# Mutating a minibinder against a GCN5-related N-acetyltransferase

The target is a GCN5-related N-acetyltransferase from Rhizobiaceae.

Target sequence: MTALTVRRATVEDIAFLMATERLPGYERTVGRFEEQEHREQLSDPNWLYLVAEDKGFAILQGLSNRDGNLCMRRFIVAEQFRGIGSRLLPSVINAIFEQTRTHRLWLHYVCGNEPAARLYARHGFQIEGIEREAGLRPDGTRFDLINASLLRPEWAATKG

Starting binder sequence: SDGGFDFYQALFRNFKSKTVAKILKARIKELKRKIKELGDDSDSPEARKLRRELTIAKVFYRYLKRKYENDLDDVDKELVERMFVYNYIPN

In silico complex, binder last:
Amino acid sequence: MTALTVRRATVEDIAFLMATERLPGYERTVGRFEEQEHREQLSDPNWLYLVAEDKGFAILQGLSNRDGNLCMRRFIVAEQFRGIGSRLLPSVINAIFEQTRTHRLWLHYVCGNEPAARLYARHGFQIEGIEREAGLRPDGTRFDLINASLLRPEWAATKG
Amino acid sequence: SDGGFDFYQALFRNFKSKTVAKILKARIKELKRKIKELGDDSDSPEARKLRRELTIAKVFYRYLKRKYENDLDDVDKELVERMFVYNYIPN
């Protein structure tokens, strides 16, 4: 499976980011940012945007964290049923550890999201725990989040 | 204003897939024509706005084509279920 090429985003990518966040069915399950937020975050050195042209993107927050923790706030693909996530995630992981001083790359996903669980496990993420009732849907129902992380030494071991 | 995204979301809510596809295809064609009239290498505010609109229309059109081109309703035994991968950060 061939990894996708990723590059750092610019303001010219905002239209793609926002449209992808707003695809049918996404508006209730995927977080989104408004244009002003994307503009501010793109210019903020604490944030990192990685884009695979026309395929998807990742948004990372926490480059200024003193302990080397970086959060993957968004990981979104623009096409369903094509294995894009499995091709995009390795490129994002490599870019992060090669281009930053990050030690711990971490994320949350909805408990019960089996595709996400399998994807992250396949790429070496380890579950750290359950964040009980940490999510809140617009209809007032709550849900658990799974916290998972990947460490630089673990990533480095796969390189060697 | 949400930058015009309500228009696209309303299309999917209110019309059948074939009609949405025709509308988006026509919109993309018209946007490409307008951009060409300004010059393919123009960097004017108008040209930038049209390119932004074209990018948005293409994302929605491409999504529609891919999703419905591979509708597996007729292959009910071999349906491959794939979920988008996303992360959630509580406020």
């Amino acid at each position: 499976m061939t990894a996708l090429t990723v590059r750092r985003a610019t303001v010219e990518d905002i239209a793609f980011l926002m449209a992808t966040e707003r695809l049918p069915g996404y508006e209730r399950t995927v977080g989104r940012f408004e244009e002003q937020e994307h503009r501010e975050q793109l210019s903020d050195p604490n944030w990192l945007y990685l884009v695979a042209e026309d395929k998807g993107f990742a948004i990372l927050q926490g480059l200024s964290n003193r302990d080397g923790n970086l959060c993957m706030r968004r990981f979104i693909v623009a096409e369903q049923f094509r294995g894009i996530g499995s091709r995009l995630l390795p490129s994002v992981i490599n870019a992060i550890f090669e281009q930053t001083r990050t030690h711990r790359l971490w994320l949350h996903y909805v408990c019960g999201n089996e595709p996400a669980a399998r994807l992250y496990a396949r790429h070496g993420f380890q579950i750290e725990g359950i964040e009980r009732e940490a999510g809140l849907r617009p209809d007032g129902t709550r849900f658990d989040l799974i916290n998972a992380s990947l460490l630089r030494p673990e990533w480095a071991a796969t390189k060697g | 204003s949400d930058g015009g995204f309500d228009f696209y979301q309303a299309l999917f809510r209110n019309f059948k897939s074939k009609t949405v596809a025709k509308i988006l295809k026509a919109r993309i064609k018209e946007l490409k024509r307008k951009i060409k009239e300004l010059g393919d290498d123009s960097d004017s505010p108008e040209a930038r706005k049209l390119r932004r609109e074209l990018t948005i229309a293409k994302v929605f059109y491409r999504y529609l084509k891919r999703k419905y081109e591979n509708d597996l309703d007729d292959v009910d035994k071999e349906l491959v279920e794939r979920m988008f991968v996303y992360n959630y950060i509580p406020n």

All structures and binding outcomes here are computed, not measured.

## Trial 1: V59L

What verdict would you give V59L for predicted binding?

Unfavourable; modelled binding drops sharply, so the start remains the parent sequence. Val59, on binder helix 3, rests against target Phe16, Ala19 and Leu23. With leucine, no reliable binding mode emerges. Both residues are hydrophobic, so leucine's extra length or different branching may be the problem.

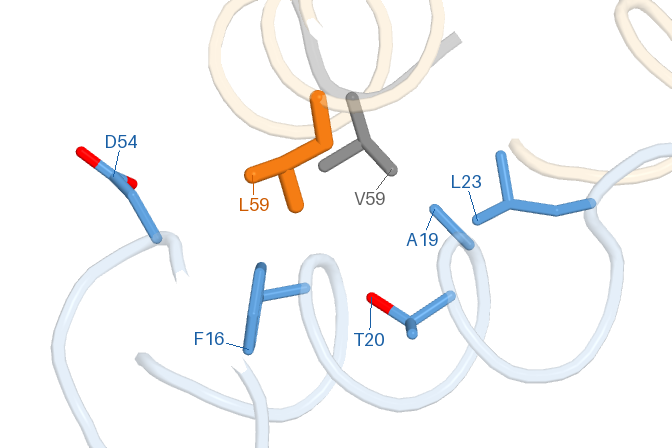
V59L overlaid on the parent's pose, with the old side chain gray, the new one orange, and target residues including Phe16, Ala19 and Leu23 blue. In every panel, a dashed line is a polar contact in that particular model; the discussion ignores those that don't recur across predictions.

## Trial 2: Y63I

True or false: Y63I strengthens modelled binding.

False; predicted binding gets much weaker. Tyr63, on binder helix 3, touches target Leu23, Pro24 and Gln80, and hydrogen-bonds to Gln80 and the Pro24 backbone. The variant cannot be placed with confidence, perhaps because isoleucine offers neither a broad ring nor a hydroxyl. Tyrosine stays.

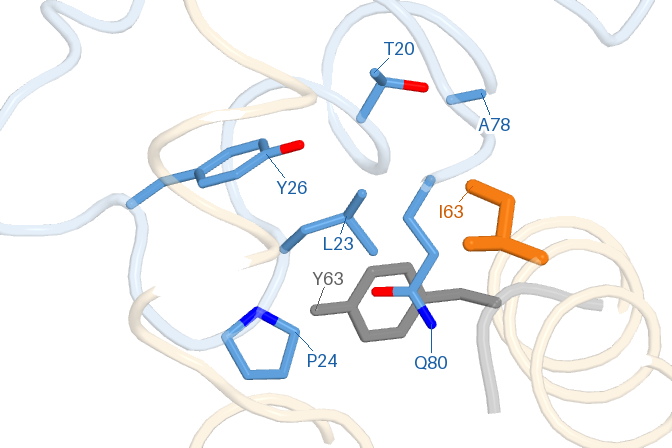
Y63I with target Leu23, Pro24, Tyr26 and Gln80.

## Trial 3: R66F

Is the R66F variant predicted to be a weaker or stronger partner?

Stronger, the prediction suggests. Arg66, on binder helix 3, forms a salt bridge with target Glu79 but lies near the positive target Arg82. Phenylalanine instead leans on target Gln80. Relief of repulsion and the new packing plausibly outweigh the lost bridge, although contacts also shift elsewhere. R66F joins the parent sequence.

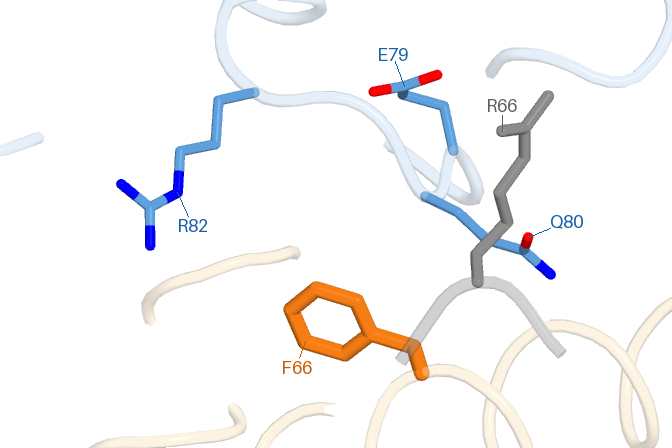
R66F with target Glu79, Gln80 and Arg82.

## Trial 4: E81A

Is E81A likely to strengthen computed binding?

Yes, an improvement is predicted. Glu81, on binder helix 4, touches target Tyr26 and hydrogen-bonds to Thr29. Alanine keeps only the Tyr26 contact, and binder Tyr63 now meets that ring too. A small, helix-friendly side chain may suit this aromatic surface better than a charged one. E81A is carried forward.

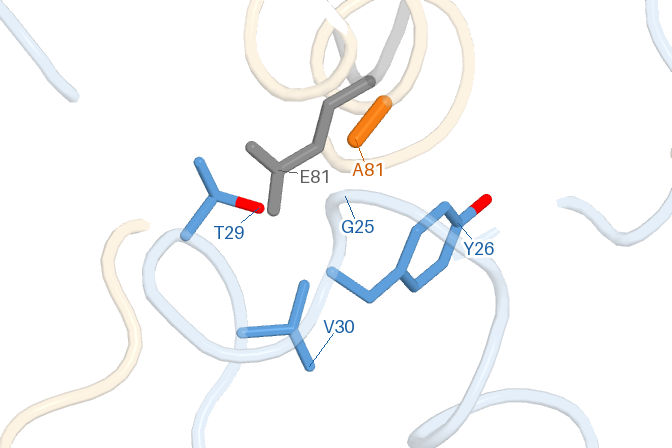
E81A with target Gly25, Tyr26, Thr29 and Val30.

## Trial 5: P90I

How would you classify the effect of P90I on predicted affinity: enhancing, neutral or detrimental?

Severely detrimental, as modelled. Pro90, in the binder's tail, only grazes target Arg73 and His108, yet the isoleucine variant finds no dependable pose. Such light contacts do not explain the loss; proline's rigidity may help shape the tail. Proline is retained.

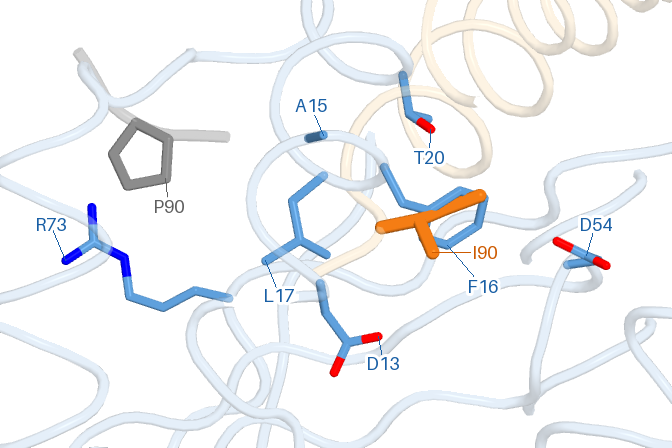
P90I overlaid on the parent's pose, with target residues including Phe16, Asp54 and Arg73.

## Trial 6: E78T

Does the E78T variant enhance modelled binding?

No, it greatly reduces predicted binding and is dropped. Glu78, on binder helix 4, lies against target Arg28 and Thr29, whereas threonine makes no lasting target contact. Threonine may be too short to reach, and its branching near the backbone tends to suit helices poorly.

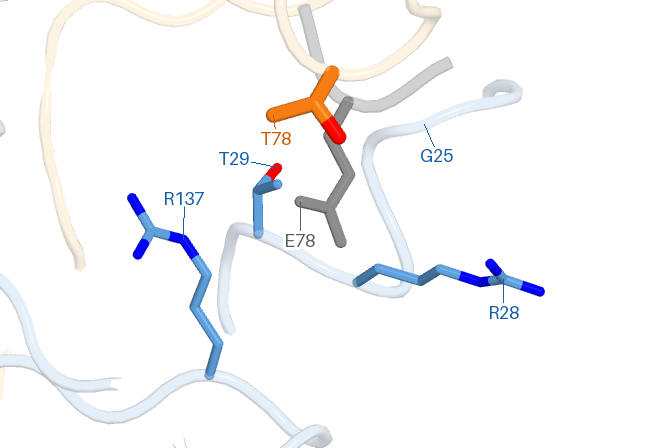
E78T with target Gly25, Arg28, Thr29 and Arg137.

## Trial 7: R52E

What is your verdict on R52E for computed binding?

Unfavourable; predicted binding goes down. In the current parent, Arg52 on binder helix 3 touches target Ala15 and forms a salt bridge with Glu35. Glutamate keeps the Ala15 contact but cannot pair with another acid. That may explain the decline, though the bridge comes and goes among designs with arginine. Arginine stays.

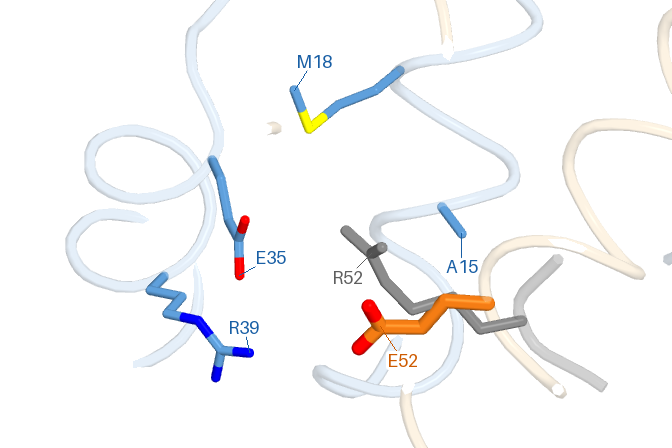
R52E with target Ala15, Met18, Glu35 and Arg39.

## Trial 8: V59H

True or false: V59H strengthens predicted binding.

False; modelled binding is far weaker. Binder Val59 nestles among target Phe16, Ala19, Thr20 and Leu23, and histidine leaves the complex without a trustworthy arrangement. Its ring is larger and more polar, and since leucine also fares badly, limited space is a plausible shared cause. Valine is kept.

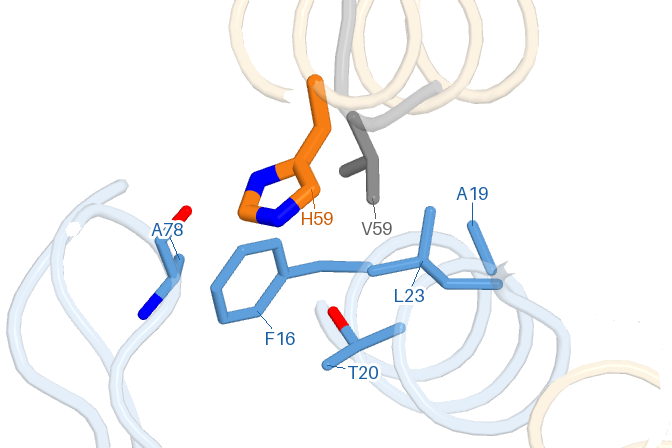
V59H overlaid on the parent's pose, with target Phe16, Ala19, Thr20 and Leu23.

## Trial 9: E78H

Would you expect the E78H variant to be a weaker or stronger partner?

Weaker, by prediction, so the parent sequence stands. Histidine touches target Gly25 but gives up the contacts that binder Glu78 makes with target Arg28 and Thr29. Keeping some contact may be why it costs less than threonine.

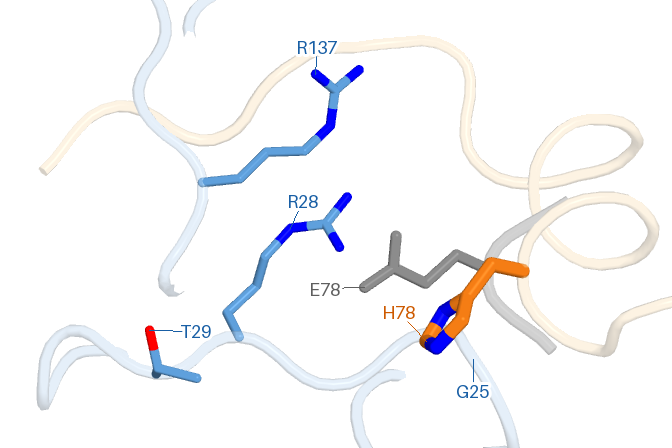
E78H with target Gly25, Arg28, Thr29 and Arg137.

## Trial 10: N87P

Is N87P likely to strengthen modelled binding?

No, it is expected to weaken it. Asn87, in the binder's tail, hydrogen-bonds to the target backbone at Met72 and Phe75 and rests against Arg74 and Phe75. With proline, the pose shifts and a bond from its backbone to target Arg73 replaces these contacts. Proline cannot donate hydrogen bonds and restricts the chain, either of which could hurt. Asparagine remains.

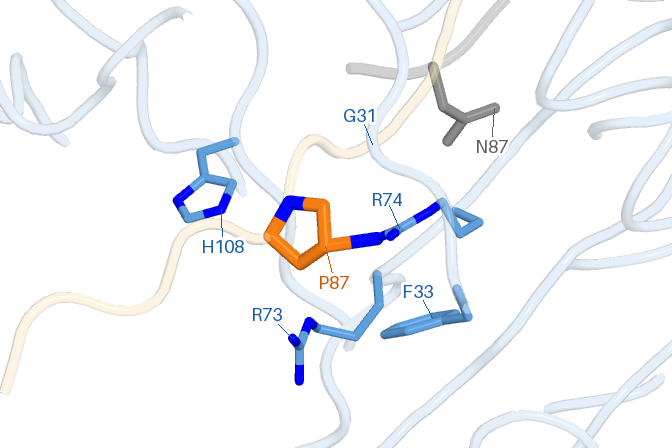
N87P with the old binder overlaid on the new pose, alongside target Arg73, Arg74 and His108.

## Trial 11: R82M/I89D

Is the effect of R82M/I89D on computed affinity enhancing, neutral or detrimental?

Enhancing, with a large predicted gain. Arg82, on binder helix 4, sits near the similarly charged target Arg137; methionine removes that charge and settles against target Val110 and Asn113.

In the binder's tail, Ile89 touches target Val30, Arg73 and Arg74. Aspartate stays against both arginines and forms salt bridges with them, while its backbone hydrogen-bonds to the target backbone at Thr29 and Gly31. Both mutations seem to suit positively charged surroundings, but neither is tested alone, so the credit cannot be divided. Both enter the parent sequence.

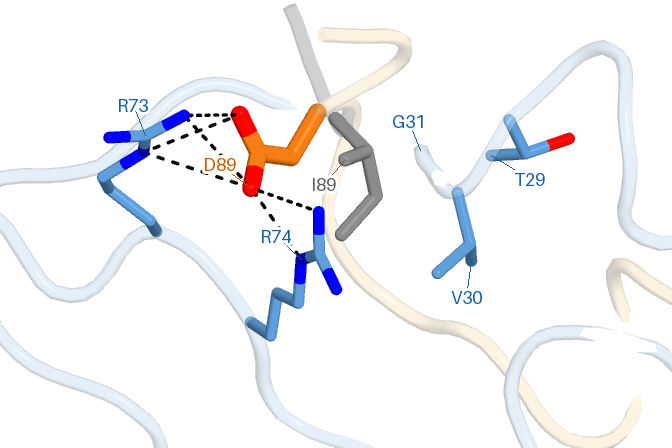
I89D with target Thr29, Val30, Gly31, Arg73 and Arg74.

## Trial 12: F84L/N87L

Does the F84L/N87L variant enhance predicted binding?

No, computed binding falls steeply, and the pair is discarded. Phe84, on binder helix 4, lies along target Val77 through Gln80 and shares a backbone hydrogen bond with Val77. Binder Asn87 now hydrogen-bonds to target Tyr120 and the Met72 backbone. The variant has no convincing placement. Lost aromatic surface, lost side-chain hydrogen bonds or both could be responsible.

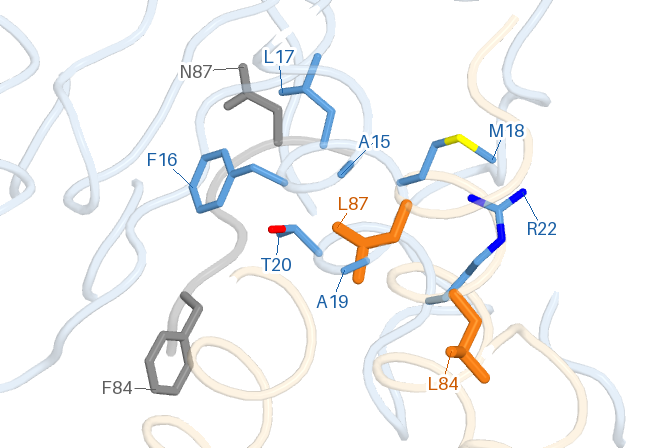
F84L/N87L overlaid on the parent's pose, with target residues including Phe16, Ala19 and Arg22.

## Trial 13: Y86R

What verdict would you give Y86R for modelled binding?

Unfavourable; predicted binding declines. Tyr86, in the binder's tail, sits among target Phe75, Val77, Pro115, Ala116, Leu119 and Tyr120. Arginine preserves the backbone hydrogen bond with Phe75 and most of the packing, but loses Val77. This largely hydrophobic pocket probably prefers a ring to a charge. Tyrosine stays.

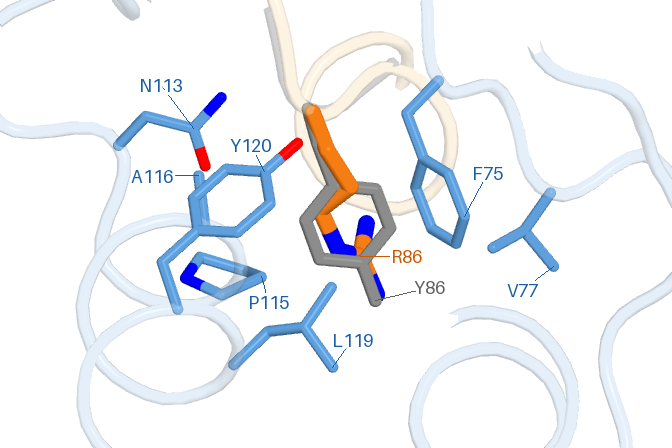
Y86R with target Phe75, Val77, Pro115, Leu119 and Tyr120.

## Trial 14: V59K/F60E

True or false: V59K/F60E strengthens computed binding.

False; binding is predicted to be much weaker, and neither mutation is kept. Binder Val59 and Phe60 together cover target Phe16, Ala19, Arg22 and Leu23. The charged pair yields no reliable complex. Burying charges against this mostly nonpolar helix face is probably costly, though each mutation's share is unknown.

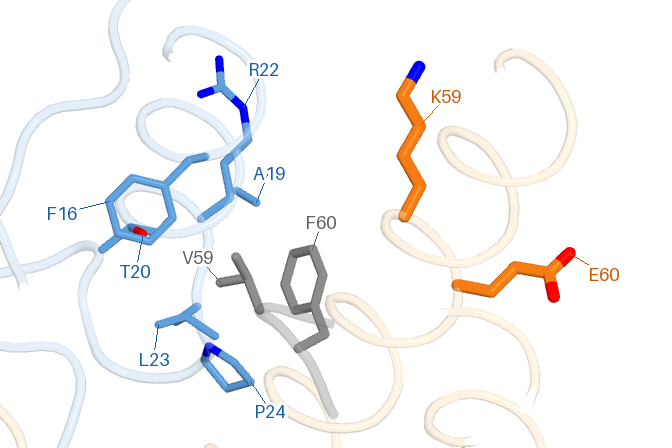
V59K/F60E overlaid on the parent's pose, with target Phe16, Ala19, Arg22 and Leu23.

## Trial 15: E78K

Is the E78K variant modelled as a weaker or stronger partner?

Apparently neither; predicted binding is about level, so the parent sequence is unchanged. Like binder Glu78, lysine rests against target Arg28, although its charge lies near target Arg137. Threonine and histidine both lose the Arg28 contact in an earlier parent, so a long, flexible side chain may matter more than the sign of its charge.

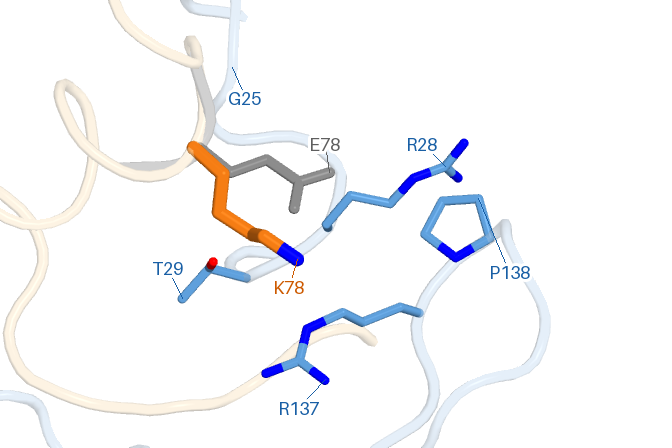
E78K with target Arg28, Thr29, Arg137 and Pro138.

## Trial 16: F60I

Is F60I likely to strengthen predicted binding?

No, modelled binding weakens. Phe60, on binder helix 3, spans target Ala19, Arg22 and Leu23, while isoleucine reaches only Leu23. The salt bridge between binder Asp2 and target Arg22 also disappears. The ring's breadth seems to matter beyond simple hydrophobicity. Phenylalanine is retained.

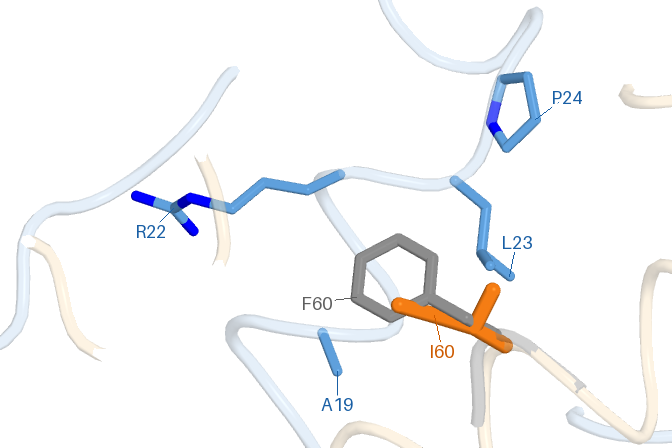
F60I with target Ala19, Arg22, Leu23 and Pro24.

## What this target wants from a binder

The best design comes from trial 11 and carries R66F/E81A/R82M/I89D. It is predicted to bind far better than the start, with a confidently modelled interface.

Final binder sequence: SDGGFDFYQALFRNFKSKTVAKILKARIKELKRKIKELGDDSDSPEARKLRRELTIAKVFYRYLKFKYENDLDDVDKELVAMMFVYNYDPN

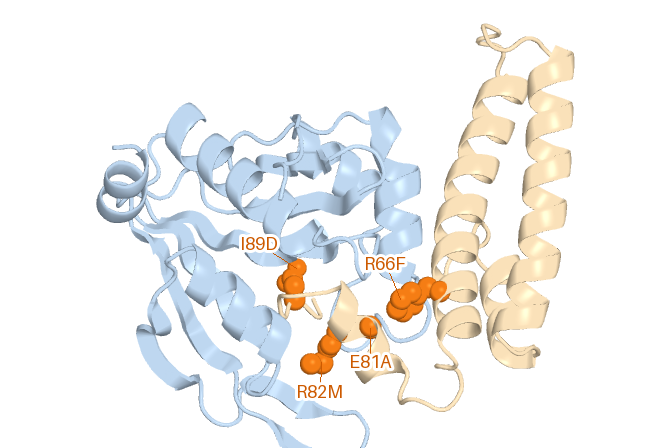
The whole final complex, with the target pale blue, the binder pale orange and side chains that differ from the start as orange spheres.

On binder helix 3, the predictions favour compact Val59 and aromatic Phe60 and Tyr63 against the target surface around Phe16, Ala19, Leu23 and Pro24. They also prefer phenylalanine to arginine at binder position 66.

On binder helix 4, they favour a long side chain at 78 that reaches target Arg28, and alanine at 81 beside target Tyr26. In the tail, they favour aromatic Tyr86, hydrogen-bonding Asn87 and Pro90. Binder Met82 and Asp89 are supported as a pair, removing a positive charge near target Arg137 and offering an acid to target Arg73 and Arg74. Binder Phe84 looks well packed, though it is never tested alone.

The predictions argue against enlarging binder Val59, replacing the rings at 60 or 63 with isoleucine, putting an acid at 52 or proline at 87, and bringing charges onto the target's hydrophobic patches.